# Mutations in a minibinder against an actinomycete cupin

Target, a cupin from Actinomycetes: MNTHHNGPARPPEAHLSAGEVTNLPAMGEELLADARSANSGSSARTARTVVTLPGLRVTLIALATGSELAEHEAPDAATLTCLTGRVTLRTADRTWPLGQGDIVAIPDRRHSLTAETDAAVLLTVRLA

Starting binder: MRRLTRAETRRRLRDAVRIARELLRERGADEATIYFNGYQFMVEVDDELYLVGSDGNYSELLV

Predicted complex (target, then binder):
């Protein structure tokens, strides 16, 4: 039996199956609303896995203005794409302001991220 | 980034296992997945992905 999700007005939040399509800017706005509604514990951000494939993970991250991701070590292979808004990626000796449509390979050093506006970013990571 | 030596791999595997156990307990979760690619270990619990640091600490991968 082929069952559709016909009940709620809102679609379920997605891990995409093969062949499934979603609109990342629209999902980002939903996540931003969630981030603003969540109080303590959320740090004004919400993340959702969008794609799970063997050895590859894609995560959508919504950040309210002023959100900071503290400095941490880099994955060996990852990219950060800014879908909406503006964020700044920082290492000890460099900054990368990112706006809509920008992509950067995450540098192989400790880095942090700050949302200069409400923003949605896409993180792609090699797992294996 | 360079591939880990055998000694580094053993050390970081111990860290990954310890971190996975800590996260399972803290979350009341049923399973954790440990990923390794020759360079780094990562741990996943409840759809949250963590990088195992070179110092034995961990951080969530950009949320």
């Amino acid at each position: 039996m082929n069952t559709h999700h016909n009940g709620p007005a809102r679609p379920p939040e997605a891990h995409l199956s093969a062949g499934e399509v979603t609109n990342l800017p629209a999902m980002g706005e939903e996540l931003l609303a969630d981030a603003r509604s969540a109080n303590s514990g959320s740090s004004a951000r919400t993340a959702r896995t969008v794609v799970t494939l063997p050895g590859l993970r894609v995560t959508l991250i919504a950040l309210a203005t002023g959100s900071e991701l503290a400095e941490h070590e880099a994955p060996d292979a990852a990219t950060l794409t800014c879908l909406t808004g503006r964020v700044t990626l920082r290492t000890a000796d460099r900054t990368w302001p990112l706006g809509q449509g920008d992509i950067v390979a995450i540098p192989d050093r400790r880095h942090s991220l700050t949302a200069e506006t409400d923003a949605a970013v896409l993180l792609t990571v090699r797992l294996a | 980034m360079r591939r880990l030596t055998r000694a580094e791999t053993r050390r970081r595997l111990r860290d990954a296992v310890r971190i996975a156990r800590e996260l399972l307990r803290e979350r009341g979760a049923d399973e954790a997945t440990i990923y390794f690619n020759g360079y780094q270990f990562m741990v996943e619990v409840d759809d949250e992905l963590y990088l195992v640091g070179s110092d034995g600490n961990y951080s969530e991968l950009l949320v």

All structures and binding effects here were computed rather than measured, and may be mistaken.

1. With valine in place of Ser59, computed binding went up, and the variant became the parent. Both residues, on the binder's fourth strand, lay against target His72, where valine probably offered the ring a better nonpolar surface. Binder Val63 also gained packing on target His72 and His111.

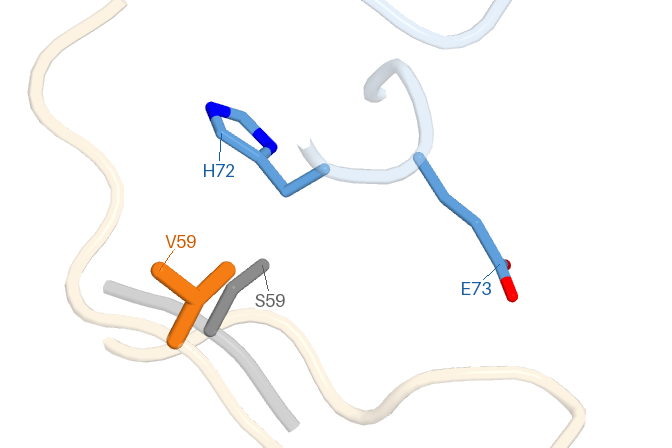
Valine (orange) in place of Ser59 (gray), with target His72 and Glu73 (blue). Dashes in these pictures mark polar contacts in a single prediction; the discussion ignores those that don't recur across predictions.

2. Glutamine in place of Glu44, threonine in place of Asp47 and histidine in place of Val63 came out far behind in the prediction. The parent's Glu44 had formed a salt bridge with target Arg57, its Asp47 a backbone hydrogen bond with target Thr49, and its Val63 nonpolar contacts with target Leu69, Leu80 and Leu113. The variant could not be placed reliably, and no single mutation could be blamed.

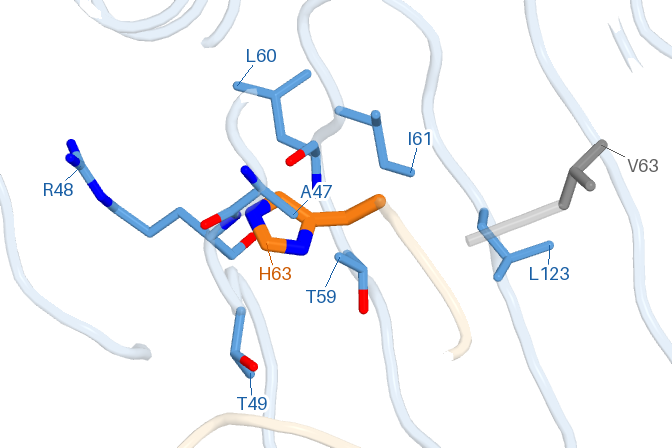
Histidine in place of Val63, overlaid on the parent's pose, with target Ala47, Thr49 and Ile61.

3. Arginine in place of Met1, valine in place of Met42 and glycine in place of Asp47 made predicted affinity much lower. Binder Met1 had rested on target Asp76 and Asp108, and binder Met42 on target Val125. With no dependable model of the new complex, the cause remained open.

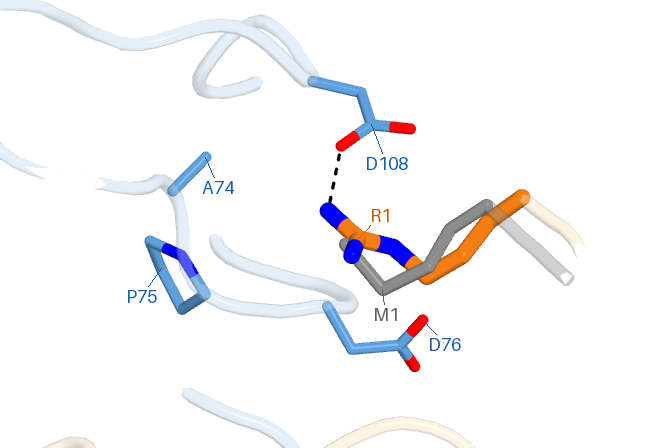
Arginine in place of Met1, with target Asp76 and Asp108.

4. Alanine in place of Val63 came out ahead in the prediction and was kept. The binder's last residue gave up packing on target Leu69 and Leu80, but still touched Leu113 and held its backbone hydrogen bonds to His72 and His111. A smaller side chain may have let those bonds form with less crowding.

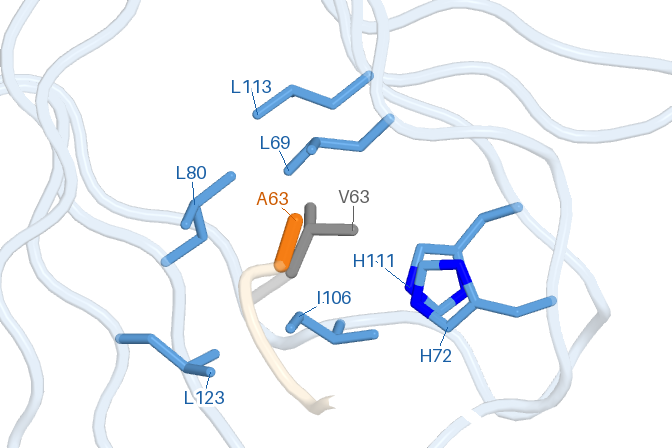
Alanine in place of Val63, with target His72, His111 and Leu113.

5. Aspartate in place of Asn37 sent computed binding sharply down. This loop asparagine had hydrogen-bonded to target Asp76. Aspartate lacks the amide donor and would face a like charge, a likely reason that no convincing pose emerged.

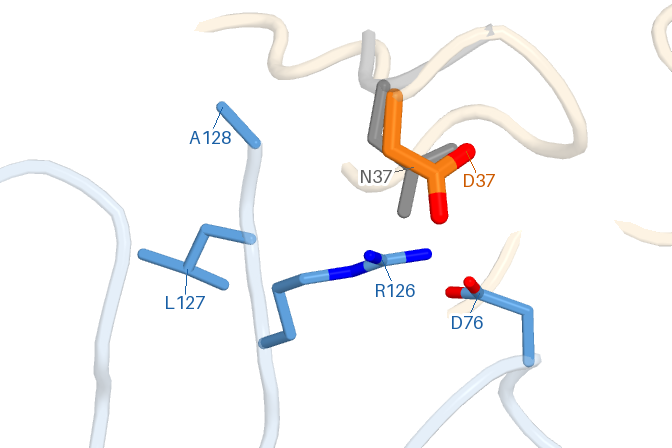
Aspartate in place of Asn37, overlaid on the parent's pose, with target Asp76 and Ala128.

6. This step combined tyrosine in place of Met42, phenylalanine in place of Tyr50 and methionine in place of Leu61. Predicted affinity was higher, and all three were carried forward. On the binder's second strand, Tyr42 preserved packing against target Val125 and Leu127 and added hydrogen bonds to the side chain and backbone of Asp76. Binder Asn37 gained a hydrogen bond to the target's Leu127 backbone. Binder position 50 made no lasting contact before or after, while position 61 kept target Pro75 and lost Val125. The Tyr42 hydroxyl offered a plausible explanation, but its contribution was not isolated.

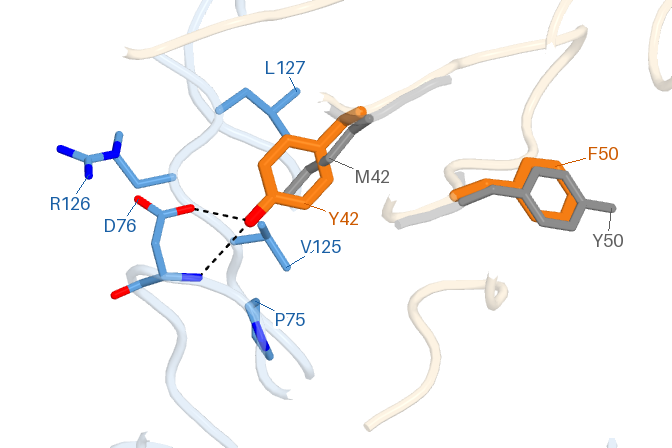
Tyrosine in place of Met42 and phenylalanine in place of Tyr50, with target Asp76, Val125 and Leu127.

7. Arginine in place of Met61 fell far behind the parent in the prediction. The loop methionine had leaned on target Pro75, whereas the variant had no trustworthy pose. A charged group probably suited this nonpolar spot poorly.

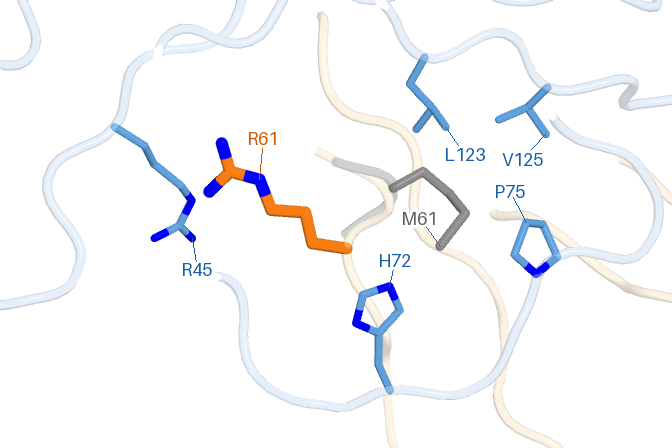
Arginine in place of Met61, overlaid on the parent's pose, with target Arg45, Pro75 and Val125.

8. With leucine in place of Ala63, predicted affinity was much lower. The residue lost all steady contact, including its backbone hydrogen bonds to target His72 and His111. Leucine was apparently too large for a site that accepted valine and preferred alanine.

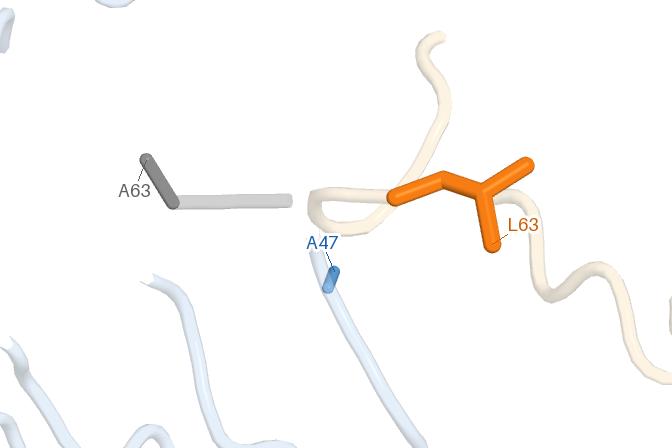
Leucine in place of Ala63, with the parent overlaid on the new pose and target Ala47 shown.

9. Lysine in place of Tyr35, alanine in place of Phe36 and phenylalanine in place of Leu62 drove computed binding far down. On the parent's first strand, Tyr35 had hydrogen-bonded to target Arg57 and covered Leu127. Binder Phe36 had only grazed the target, though it may have supported the fold. The variant's placement was too uncertain to separate the effects.

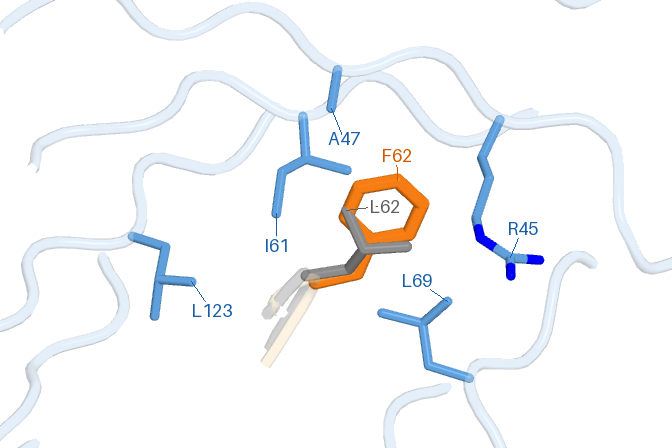
Phenylalanine in place of Leu62, with target Arg45, Ile61 and Leu69.

10. Glycine in place of Asp47, now alone, came out far behind in the prediction. The backbone hydrogen bond to target Thr49 survived, so the local contacts did not explain the result. A more flexible loop may have unsettled other parts, since binder Asn37 lost its bond to target Leu127, and binder Leu51 its packing on target Glu73.

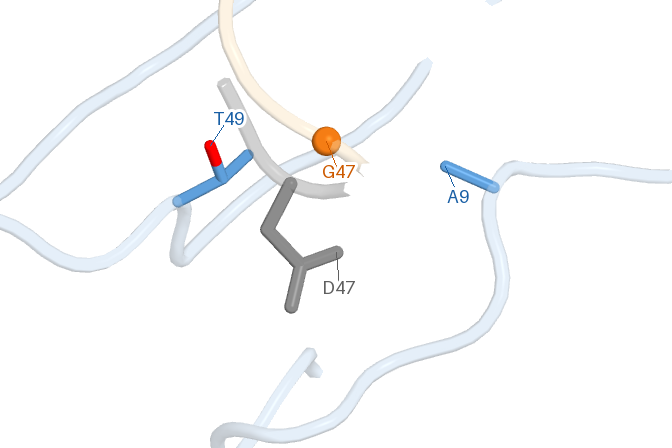
Glycine in place of Asp47, with target Ala9 and Thr49.

11. Isoleucine in place of Asn37 lowered predicted affinity. It still touched target Leu127 but could not reproduce the amide's hydrogen bonds to that residue's backbone and to Asp76. Binder Tyr42 also lost its bond to the target's Asp76 side chain, suggesting that these polar contacts supported one another.

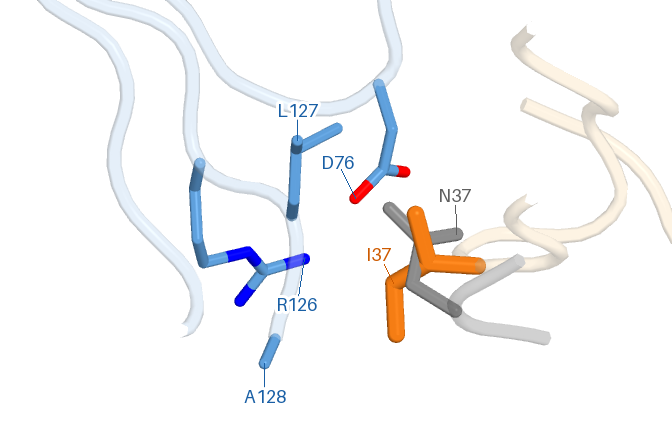
Isoleucine in place of Asn37, with target Asp76 and Leu127.

12. With isoleucine in place of Tyr42, computed binding went down steeply, and no reliable pose remained. Short and branched near the backbone, isoleucine had no hydroxyl for target Asp76 and probably lacked the reach toward Val125 and Leu127 that tyrosine and methionine shared.

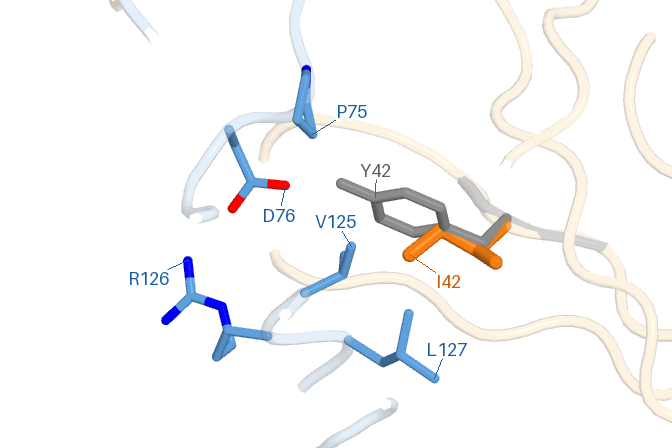
Isoleucine in place of Tyr42, overlaid on the parent's pose, with target Asp76, Val125 and Leu127.

13. Phenylalanine in place of Leu62, by itself, came out behind in the prediction. In the binder's tail, the ring retained leucine's contacts with target Arg45, Ile61 and Leu69 and added Ala47, but binder Asn37 lost its bond to the target's Leu127 backbone. The extra bulk may have compromised the fit elsewhere.

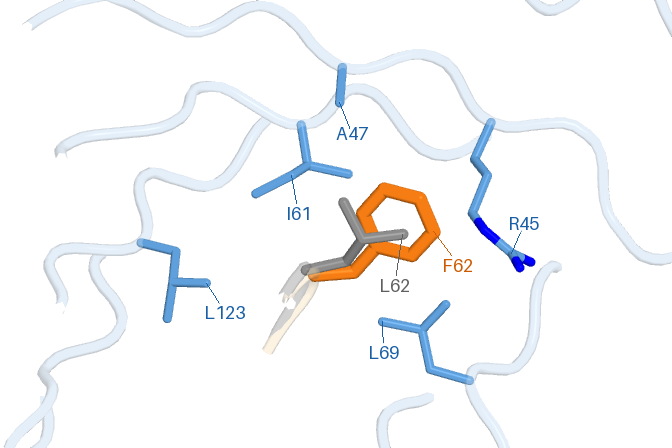
Phenylalanine in place of Leu62, with target Arg45, Ala47, Ile61 and Leu69.

14. For methionine in place of Asn37, predicted affinity was lower. Packing against target Leu127 and Ala128 persisted, but the amide's hydrogen bonds vanished, the binder shifted, and its Tyr42 again lost the bond to the target's Asp76 side chain. Even a flexible nonpolar residue seemed unable to replace the amide.

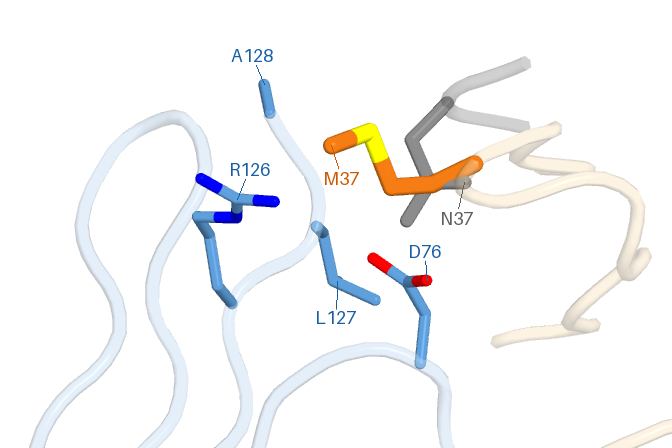
Methionine in place of Asn37, with target Asp76, Leu127 and Ala128.

15. Asparagine in place of Met1, leucine in place of Asn37 and methionine in place of Tyr39 left the design far behind in the prediction. All three original loop residues had contacted target Asp76. Disturbing them together may explain why the variant found no credible placement.

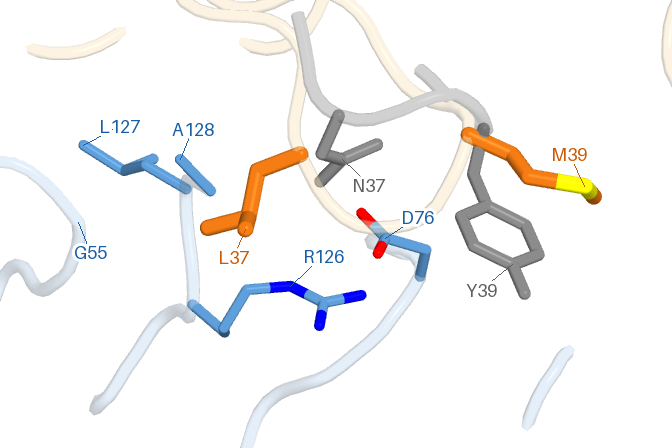
Leucine in place of Asn37 and methionine in place of Tyr39, overlaid on the parent's pose, with target Asp76 and Leu127.

16. Valine in place of Leu62 brought computed binding down. The shorter side chain reached target Leu69 but no longer Arg45 or Ile61, and binder Ala63 lost touch with target Leu113. Leucine thus appeared to fit better than either a smaller or a larger residue.

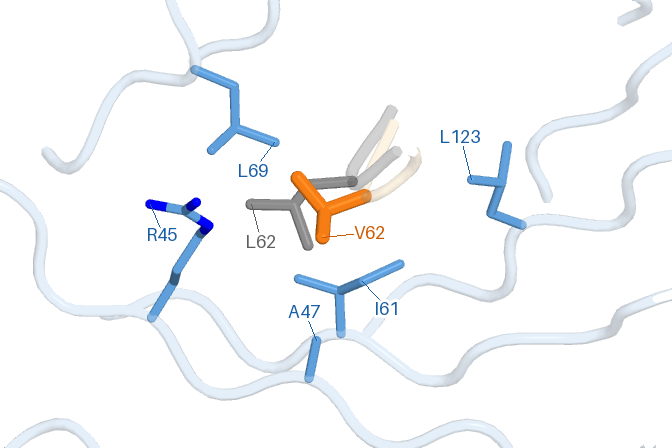
Valine in place of Leu62, with target Arg45, Ile61 and Leu69.

The best design was that of step 6, which came out far ahead of the start in the prediction and had a confidently modelled interface. It carried Tyr42, Phe50, Val59, Met61 and Ala63.

Final binder: MRRLTRAETRRRLRDAVRIARELLRERGADEATIYFNGYQFYVEVDDELFLVGSDGNYVEMLA

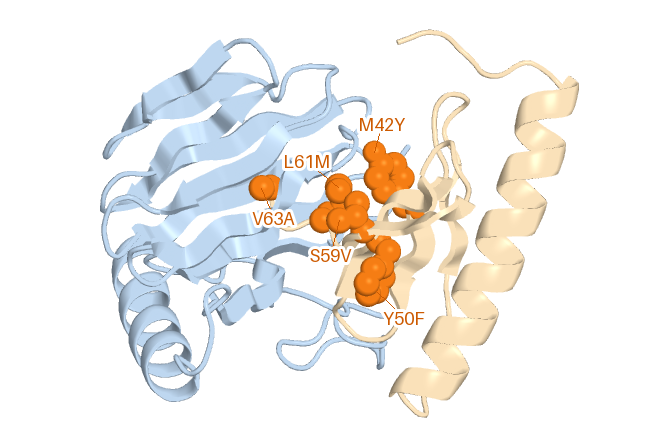
The final complex, with the target pale blue, the binder pale orange and side chains that differ from the start as orange spheres.

The predictions favored hydrogen-bond donors around target Asp76, combined with packing on Val125 and Leu127. Binder Asn37 and Tyr42 supplied both. Near the binder's end they favored nonpolar side chains of matched size: valine at 59 against target His72, methionine or possibly leucine at 61 against target Pro75, and leucine at 62 against target Arg45, Ile61 and Leu69. Position 63 did best with alanine, which left its backbone bonded to target His72 and His111. Binder Tyr35 and Glu44 provided polar partners for target Arg57, although neither was tested alone.

The predictions disfavored acidic or nonpolar residues at binder position 37, a short branched residue at 42, glycine in place of Asp47, arginine at 61, a smaller or larger residue than leucine at 62, and bulk at 63.